# Reading a Binder's Interface: Substitutions on a Flavodoxin-like Domain

The surface this binder covers has two characters. One part is greasy and aromatic, built around phenylalanines with a leucine and a proline nearby. The other is polar and largely basic, with arginines and histidines around a tryptophan. The target is a flavodoxin-like domain-containing protein from Clostridium, and the binder is a small, mostly helical protein.

Target sequence: MKDIAIFVSSLTGNTQKIADAIKMDLEQKDYSVVMQDSCMIMKTLTNAQFYILCFWCRRASLDDDSKKLLAQYKNIPFLAIGTCGHYPDSDYGYKIKKNITEYINEENLCIDVFLSQGAVFPFSTEHRRNLPAHHPHHLDDDGYARHIESQNHPNETDIKNAIDFLNSYLQDSND

Starting binder sequence: DDDDDEEGDDDEERVLLIYYLKMKKAKEAGNRGRLRRTARSFRRWHKRNGMDLLHQQVDDLEN

Modelled complex:
């Protein structure tokens, strides 16, 4: 049995960057860690004392592989740490956190949700910017600025904040 | 339905993602031959589809 299980889903590498940093930090603190891709189907469920779900966002909620991973578990407390292309400290970011909390709580237990901005792939940004102005996916000036800022994320500050978030829940467990 | 997702919602944007991921993987592996072949295929694809808009982004990733 491991101290910590990390399940990671990552499409363009943003979430993987955060998950790798978390694993390294935990191992430096002498936790035993198993990290698995959320898309892997296992005959035997991973058994650990603490479960971390590293996700990316699709349609203001969890990506499909994270949903498939959660479907394998019942009544498990998960700490959720993930990325989105939008600003985390925004109405849309709060909507994402709410949706993810509700999704996890359907069959499992959501401990808390951390959200970092992550880079939107540049071909999407330029494609959407050049759509007609009335198109639903057209990037106005604010949307374009958001996509450009996303290229600076996840950065070292985002990673530090994710690690601090995690540690606030682990230190209670170590008492 | 107007979400700001990392994954594209239409067929064209999904093709853009596939090419982006193939080029990124080839670049990270140091496989310059595959990177050049993928970039050439992508430039041909968007020329056929009237999407000359991305030449600079493809050049930046390739080099």
């Amino acid at each position: 049995m491991k101290d910590i299980a990390i399940f990671v889903s990552s499409l363009t590498g943003n979430t993987q960057k955060i998950a790798d940093a978390i694993k390294m930090d935990l191992e430096q603190k002498d936790y035993s860690v198993v990290m698995q891709d959320s898309c892997m189907i296992m005959k035997t469920l991973t058994n650990a004392q603490f479960y971390i779900l590293c996700f990316w966002c699709r349609r203001a909620s969890l990506d499909d592989d994270s949903k498939k991973l959660l479907a394998q578990y019942k009544n498990i407390p998960f700490l959720a740490i993930g990325t989105c292309g939008h600003y985390p400290d925004s109405d849309y970011g709060y909507k994402i956190k709410k949706n993810i909390t509700e999704y996890i709580n359907e069959e499992n237990l959501c401990i808390d949700v951390f959200l970092s901005q992550g880079a939107v792939f540049p071909f999407s940004t330029e494609h959407r910017r050049n759509l007609p102005a009335h198109h639903p996916h057209h990037l106005d000036d604010d949307g374009y600025a958001r996509h450009i800022e996303s290229q600076n994320h996840p950065n070292e500050t985002d990673i530090k904040n994710a690690i601090d978030f995690l540690n606030s829940y682990l230190q209670d467990s170590n008492d | 339905d107007d979400d700001d997702d990392e994954e594209g919602d239409d067929d064209e944007e999904r093709v853009l993602l596939i090419y982006y991921l193939k080029m990124k993987k080839a670049k990270e592996a140091g496989n310059r031959g595959r990177l050049r072949r993928t970039a050439r295929s992508f430039r041909r694809w968007h020329k056929r589809n009237g999407m000359d808009l991305l030449h600079q982004q493809v050049d930046d990733l390739e080099n």

The binder's helix 1 lies along the target's Leu11, Phe121 and Phe123, using binder residues Leu16, Leu17, Tyr20 and Leu21. Helix 3 covers target Phe123, Glu126 and Asn130. The acidic N-terminal loop faces target Trp56, Arg58, Arg59, His86 and Arg146.

Every structure and every effect on binding described here is a computer model's prediction, presumably a reasonable guess but not a measurement. The starting binder is the first reference.

## Glu7→Asp + Asp10→Val + Leu54→Phe

What happens when the loop's Glu7 is shortened, Asp10 loses its charge and helix 3's Leu54 becomes aromatic? In the reference, Glu7 packs against target Leu11 and Trp56 and forms a salt bridge with Arg58. Asp10 only grazes His127, and Leu54 rests on Glu126.

The variant is predicted to weaken binding, so the reference stays. The model gives no dependable placement for it, leaving the cause open. Phenylalanine's extra bulk at 54 may fit poorly, but nothing separates it from the other two substitutions.

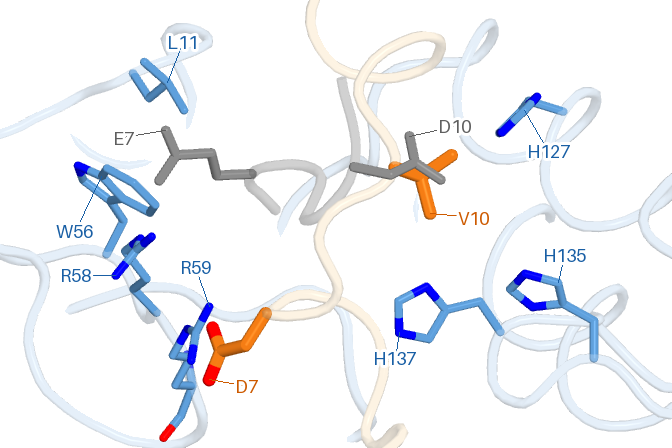
Glu7→Asp and Asp10→Val near target Leu11, Trp56, Arg58 and His127, with the old side chain gray, the new one orange and target residues blue. In every panel, a dashed line is a polar contact in that particular model; the text counts only contacts that most of the models share.

## Glu7→Asp + Gly8→Pro + Glu12→Pro

Can the loop and the start of helix 1 take two prolines alongside a shorter acid at 7? Glu7 has the contacts just described, Gly8 has no steady target contact, and Glu12 only brushes His127.

Predicted affinity is lower, and the reference is unchanged. Again there is no reliable pose to inspect. Proline is rigid where glycine is flexible, so a stiffened loop is one possible cause, though the three substitutions cannot be told apart.

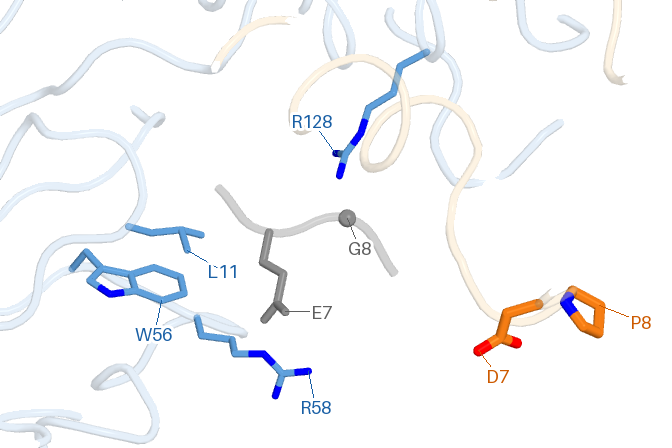
Glu7→Asp and Gly8→Pro, with target Leu11, Trp56, Arg58 and Arg128 drawn.

## Asp2→Ser + Lys24→Gln + Leu53→Tyr

What if helix 3's Leu53 becomes tyrosine while Asp2 and Lys24 give up their charges? Leu53 packs on target Asn130, Lys24 hydrogen-bonds to the backbone of Thr12, and Asp2 touches nothing steadily.

This variant is predicted to strengthen binding and becomes the reference. Tyr53 now covers Glu126, His127 and Asn130 and hydrogen-bonds to His127. Ser2 and Gln24 make no steady contact, while Leu61 gains packing on Phe123. Tyrosine's aromatic ring and polar hydroxyl probably suit this mixed patch, although the gain belongs to the whole set.

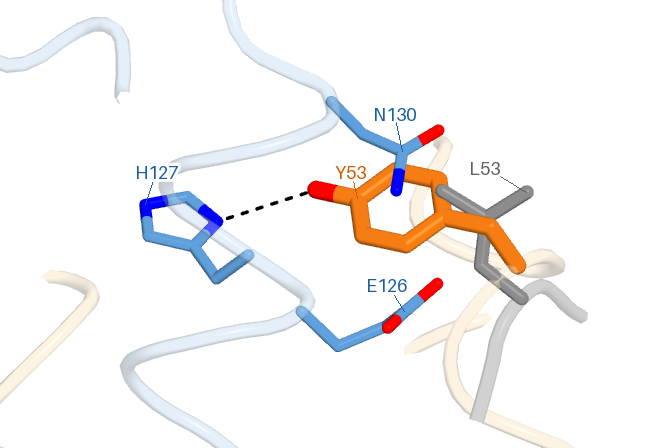
Leu53→Tyr beside target Glu126, His127 and Asn130.

## Glu6→Ser + Leu16→Pro + Met23→Phe

How does helix 1 respond to a proline at 16, with Glu6 trimmed to serine and Met23 made aromatic? In the current reference, Leu16 packs on target Phe121, Phe123 and His127. Met23 just reaches Phe123, and Glu6 has no steady contact.

A large predicted loss follows, and the reference holds. No trustworthy pose emerges. Proline tends to break a helix when placed within it, which makes Leu16→Pro a likely contributor, though not a proven one.

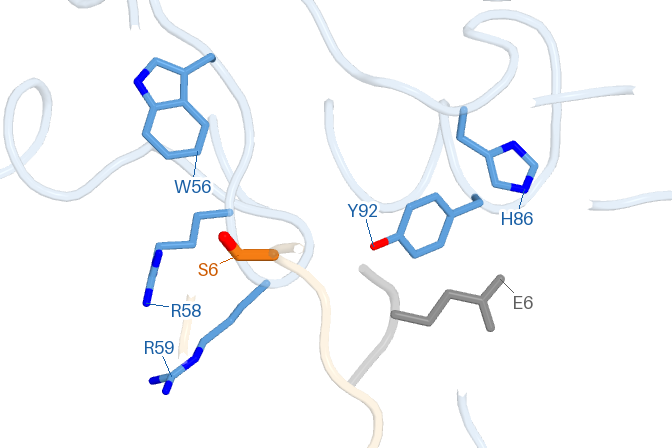
Glu6→Ser, with target Trp56, Arg58, Arg59, His86 and Tyr92 drawn.

## Ser2→Val + Asp3→Ala + Leu54→Asn

Does the interface tolerate a greasier Ser2, an Asp3 stripped of its acid and a polar residue at 54? Ser2 is free of steady contact, Asp3 hydrogen-bonds to the backbone of target Arg59, and Leu54 packs on Phe123 and Glu126.

The variant is predicted to weaken binding severely; the reference remains. Its placement is too uncertain to read contacts from. Asparagine is a poor chemical match for Phe123, which may matter here, but the loss of Asp3's acid may matter as well.

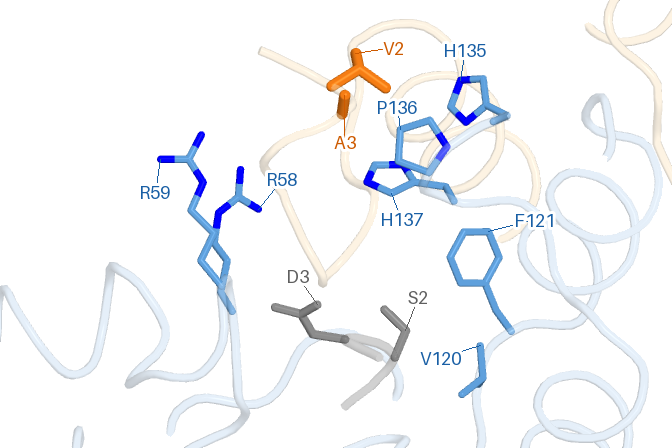
Ser2→Val and Asp3→Ala, with target Arg58, Arg59, Phe121 and His137 among the residues drawn.

## Glu7→Ala + Asp11→Pro + Leu61→Met

What follows from swapping Glu7 for alanine, placing proline at 11 where helix 1 begins, and exchanging Leu61 for methionine? Glu7 and Asp11 lack steady contacts in this reference, and Leu61 packs on target Phe123.

Predicted affinity is higher, and the variant takes over as the reference. Ala7 settles against Phe121, Met61 keeps Phe123, and Pro11 touches nothing steadily. Elsewhere, Tyr20 reaches Thr12 and Gln24 hydrogen-bonds to that residue's backbone, while Leu54 lets go of Glu126. Alanine's small, nonpolar side chain plausibly suits Phe121, but no single substitution is isolated.

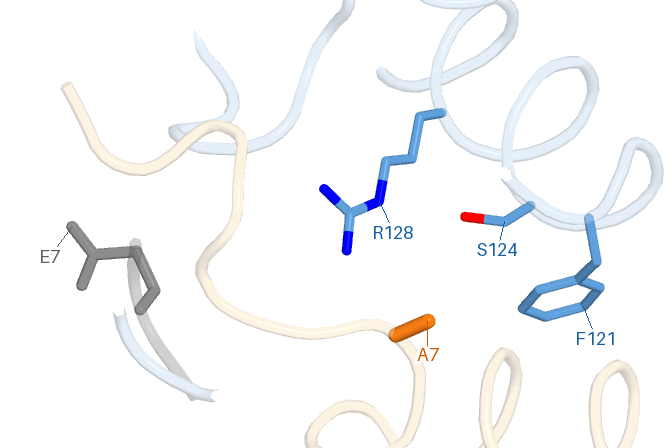
Glu7→Ala, with target Phe121, Ser124 and Arg128 drawn and the old binder laid onto the new pose.

## Asp10→Thr + His55→Asn + Asp60→Asn

Can substitutions at the edge of the interface matter? Asp10 only skims target His127, and His55 and Asp60 have no steady contact at all.

Binding is predicted to strengthen, and this variant becomes the reference. Yet none of the new residues makes a steady contact, and Glu13 even loses a hydrogen bond to Ser124. The contacts do not explain the gain.

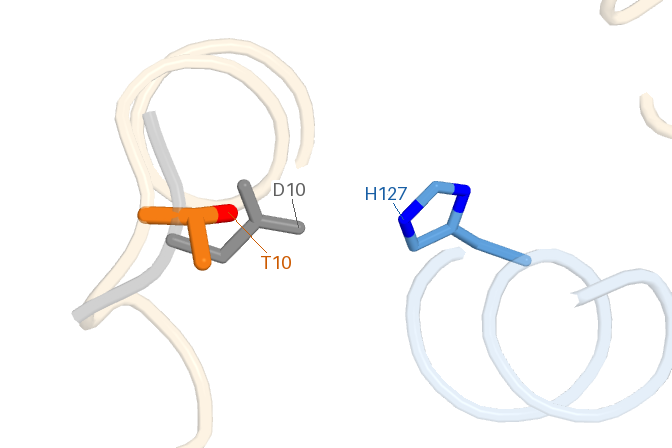
Asp10→Thr near target His127.

## Asp4→Val + Met23→Gln + Met61→Ile

What does the interface do when Asp4 becomes greasy, Met23 polar and Met61 branched? Asp4 forms a salt bridge with target Arg146 and both packs on and hydrogen-bonds to His147. Met23 and Met61 each pack on Phe123.

The predicted loss is large, so the reference stands. Val4 and Gln23 have no steady contacts, while Ile61 still covers Phe123. Asp5 also loses hydrogen bonds to Arg59 and Tyr92. Valine carries no charge to pair with Arg146, a likely part of the trouble, with Met23's lost packing as another candidate.

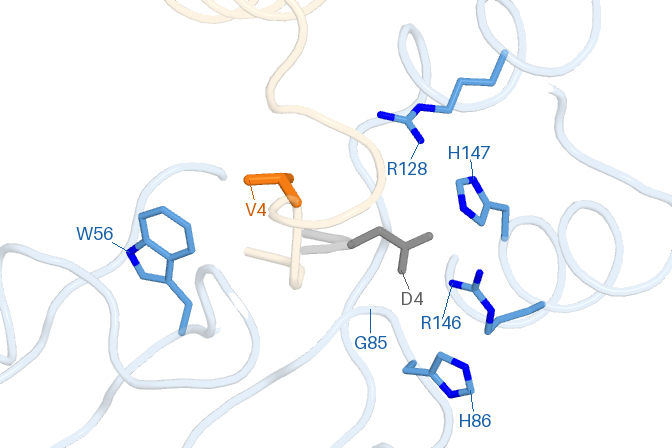
Asp4→Val, with target His86, Arg146 and His147 among the residues drawn.

## Ala7→Arg + Leu54→Tyr

What do two larger side chains do, one basic in the loop and one aromatic in helix 3? Ala7 lightly touches target Phe121, Ser124 and Arg128; Leu54 packs on Phe123.

The variant is predicted to weaken binding by a wide margin and is not carried forward. Even so, both newcomers find partners: Arg7 meets Pro136 and His137, and Tyr54 packs on Phe123, Glu126 and His127, with a hydrogen bond to the histidine. Meanwhile Asp5 loses its contacts with Arg59. A positive charge seems ill suited to a region rich in arginine, and the added contacts do not make up for it in the prediction.

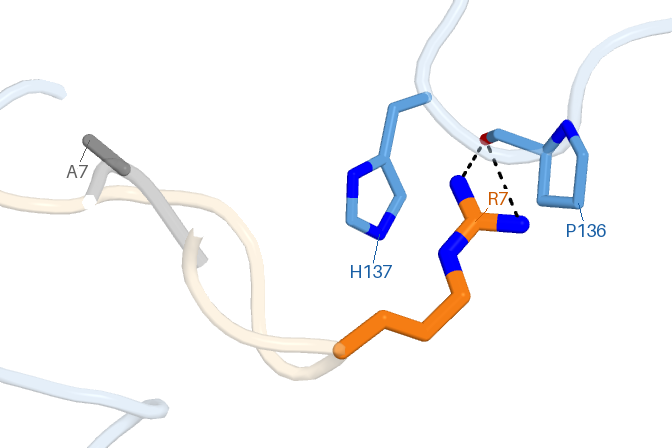
Ala7→Arg, with target Pro136 and His137 drawn and the old binder laid onto the new pose.

## Ala7→Val + Tyr20→Arg + Tyr53→Ile

Could arginine stand in for Tyr20 while Ala7 grows to valine and Tyr53 loses its ring? Tyr20 packs on target Thr12, Phe121, Pro122 and Phe123. Tyr53 holds Glu126, His127 and Asn130, and Ala7 makes only light contact.

Predicted affinity is far lower, leaving the reference in place. The model offers no firm pose. Arginine's charge is probably a poor exchange for an aromatic ring on so greasy a surface, but the loss of Tyr53 could contribute too.

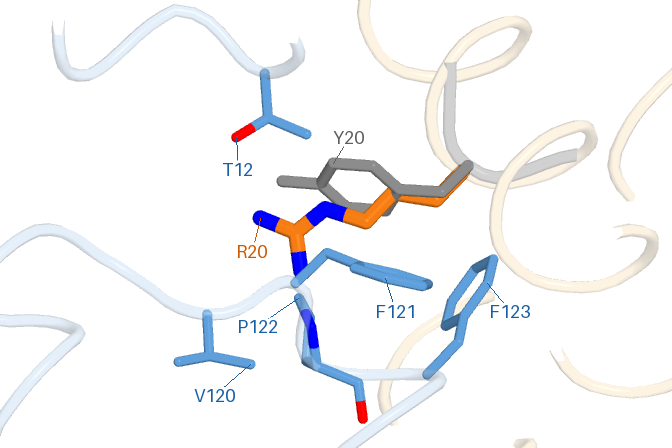
Tyr20→Arg, with target Thr12, Phe121, Pro122 and Phe123 among the residues drawn.

## Ser2→Glu + Leu16→Lys + Leu17→Val

What if Ser2 gains an acid, Leu16 turns basic and Leu17 is trimmed? Ser2 packs on target Cys84, Leu16 on Phe121, Phe123 and His127, and Leu17 on Leu11 and Phe121.

A large predicted loss results, and the reference is kept. The binder shifts in its pose. Lys16 retains only Phe121, Glu2 barely meets Arg128 and His137, and Val17 keeps its neighbors while adding Thr12. Placing a charged lysine among phenylalanines is the likeliest problem.

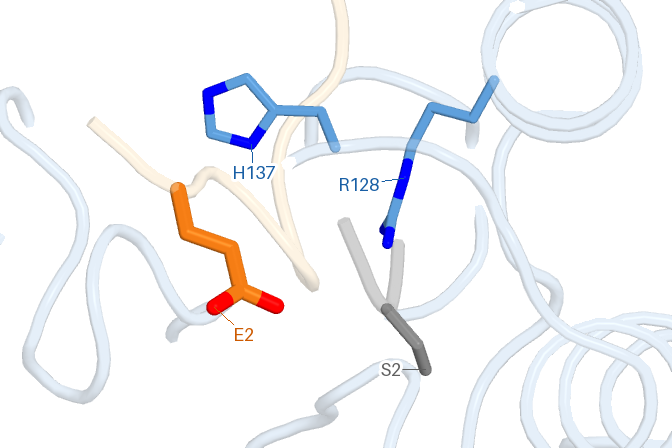
Ser2→Glu, with target Arg128 and His137 drawn and the old binder laid onto the new pose.

## Glu6→Gln + Leu21→His + Tyr53→His

Can polar side chains replace an acid, a leucine and a tyrosine? Glu6 hydrogen-bonds to target His137 and, through its own backbone, to Arg128. Leu21 packs on Leu11 and Thr12, and Tyr53 has its contacts with Glu126, His127 and Asn130.

The variant is predicted to bind much more weakly, so the reference does not change. The pose moves: Gln6 packs on Trp56, His21 hydrogen-bonds to the backbone of Leu11, and His53 loses His127. New contacts appear at Asp9, Glu12 and Glu13, while Asp5 loses Arg59. Histidine is more polar than leucine, perhaps a mismatch beside Leu11.

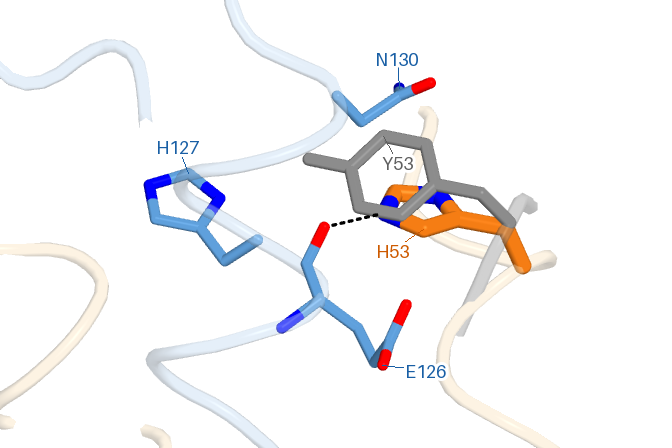
Tyr53→His beside target Glu126, His127 and Asn130.

## Leu17→His + Leu21→Val + Phe42→Tyr

How much can the greasy helical face be altered? Leu17 packs on target Leu11 and Phe121, Leu21 on Leu11 and Thr12, and helix 2's Phe42 on Phe123.

Binding is predicted to weaken greatly, and the reference survives. His17 and Tyr42 keep their main partners, but Val21 scarcely reaches Leu11. With a shifted pose, Asp4 and Glu6 gain contacts while Asp5 and Gln24 lose hydrogen bonds. Valine's smaller size may explain the thinner contact at 21, though not necessarily the whole loss.

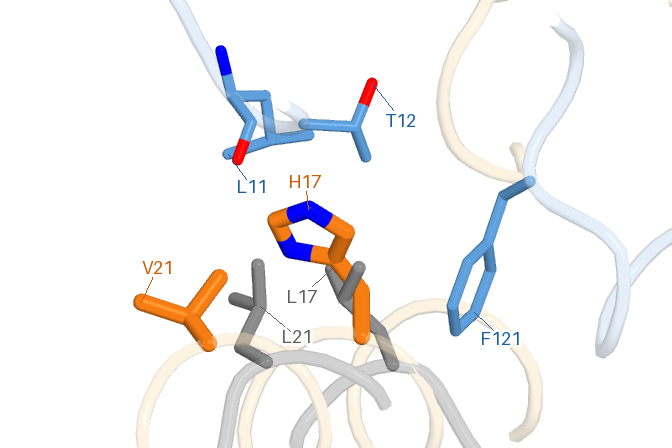
Leu17→His and Leu21→Val beside target Leu11, Thr12 and Phe121.

## Leu16→Val + Leu17→Ala + Met23→Leu

Is it enough to keep this face nonpolar while changing its side chains? Leu16 packs on target Phe121, Phe123 and His127, Leu17 on Leu11 and Phe121, and Met23 on Phe123.

Predicted affinity falls sharply, and the reference remains. There is no settled pose to examine. Valine and alanine offer less greasy surface than leucine, a reasonable but untested explanation.

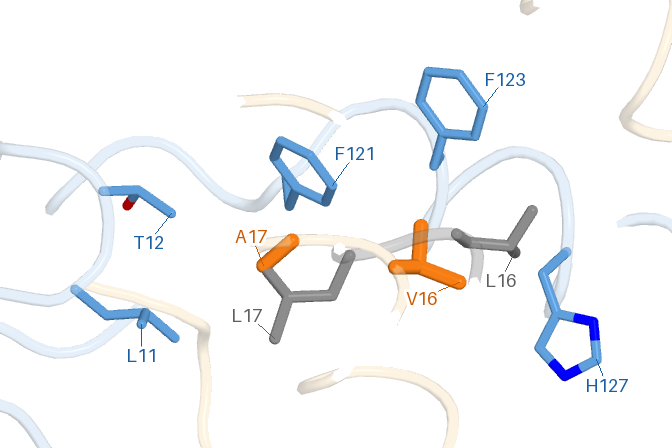
Leu17→Ala and Leu16→Val, with target Leu11, Thr12, Phe121, Phe123 and His127 drawn.

## Asp1→Leu + Ser2→Thr

Does the very end of the loop care what it carries? Asp1 packs on target Asn14 and Trp56, and Ser2 on Cys84.

Predicted affinity is essentially unchanged, so the reference is retained. Leu1 now barely meets Pro136, Thr2 packs on Tyr92, and Asp5 loses a backbone hydrogen bond with Arg59. The loop's end may simply be tolerant.

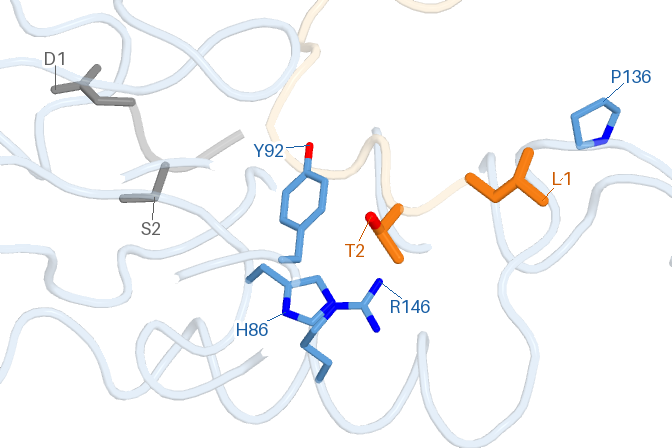
Asp1→Leu and Ser2→Thr, with target His86, Tyr92, Pro136 and Arg146 drawn and the old binder laid onto the new pose.

## Asp5→Phe + Leu17→Ile + Met23→Leu

Could an aromatic ring replace Asp5, alongside two subtle greasy swaps? Asp5 packs on target Arg59 and hydrogen-bonds to the backbones of Arg59 and Ala60 and to Tyr92. Leu17 covers Leu11 and Phe121; Met23 covers Phe123.

The variant carries a large predicted loss, and the reference continues. Phe5 packs on Trp56, Ile17 keeps both partners, and Leu23 has no steady contact. The pose shifts, with gains at His46 and Leu54. Phenylalanine cannot replace the acid's polar contacts, a probable cause, though Met23's lost packing may add to it.

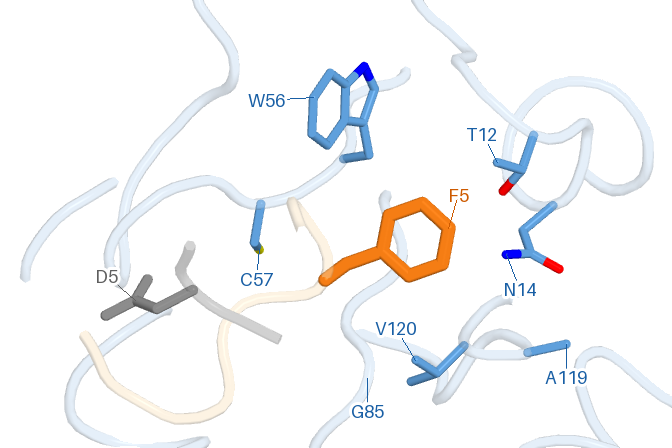
Asp5→Phe, with target Asn14, Trp56 and Cys57 among the residues drawn and the old binder laid onto the new pose.

## Asp1→Ser + Ala7→Asp

What happens when the loop loses an acid at 1 and gains one at 7? Asp1 packs on target Asn14 and Trp56, while Ala7 lightly touches Phe121, Ser124 and Arg128.

This variant is predicted to strengthen binding and becomes the reference. Asp7 packs on Trp56 and Arg58 and forms a salt bridge with the arginine. Ser1 hydrogen-bonds to Tyr92 through its backbone. Asp3, Asp4 and Glu6 gain contacts, although Asp5 loses some. Opposite charges at Asp7 and Arg58 offer a simple rationale, but Asp1→Ser came along too.

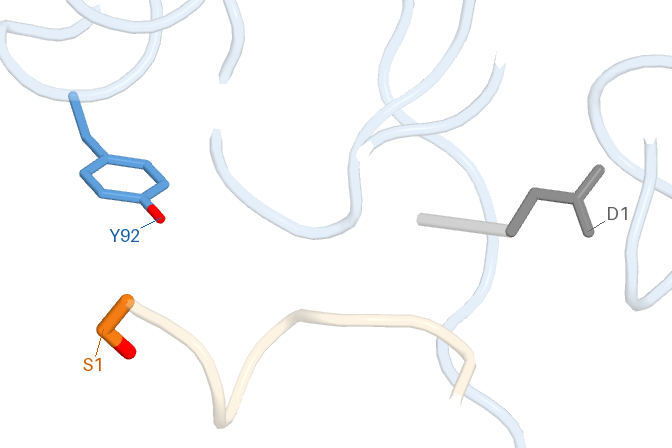
Asp1→Ser, with target Tyr92 drawn and the old binder laid onto the new pose.

## The best design

This last variant is the overall best, with predicted affinity far higher than the starting binder's.

Final binder sequence: SSDDDEDGDTPEERVLLIYYLKMQKAKEAGNRGRLRRTARSFRRWHKRNGMDYLNQQVDNMEN

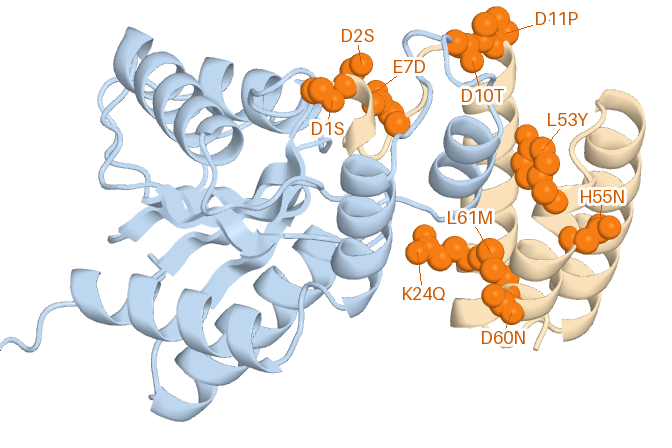
The whole final complex, with the target pale blue, the binder pale orange and the side chains that differ from the start shown as orange spheres.

## What this target wants from a binder

The predictions favor a greasy helical face against target Leu11, Phe121, Pro122 and Phe123. Binder Leu16, Leu17, Tyr20, Leu21, Met23, Phe42 and Leu54 supply it, and every variant that altered any of them scored worse in prediction. Because those substitutions came in groups, no single position is proven essential. Still, the sensible course is to keep large nonpolar or aromatic side chains there and avoid charge, and to keep proline out of position 16.

At 53, tyrosine looks best suited to Glu126, His127 and Asn130: it arrived with a predicted gain, while isoleucine and histidine appeared in variants with large losses. Position 61 needs a nonpolar side chain for Phe123, and methionine serves in the best design.

The loop wants acids facing the basic patch. Asp3, Asp4, Asp5 and Glu6 are worth keeping, since variants replacing them fared worse, again in company. Asp9, never varied, pairs with Arg59 and Arg128 in the final model. Position 7 depends on its surroundings: aspartate appeared in two early losing variants, yet it belongs to the best design, where it meets Arg58. Arginine there is best avoided. Positions 1 and 2 seem more forgiving of small polar residues.

Finally, contacts are a guide, not a verdict: some variants gained them and were still predicted to bind less well.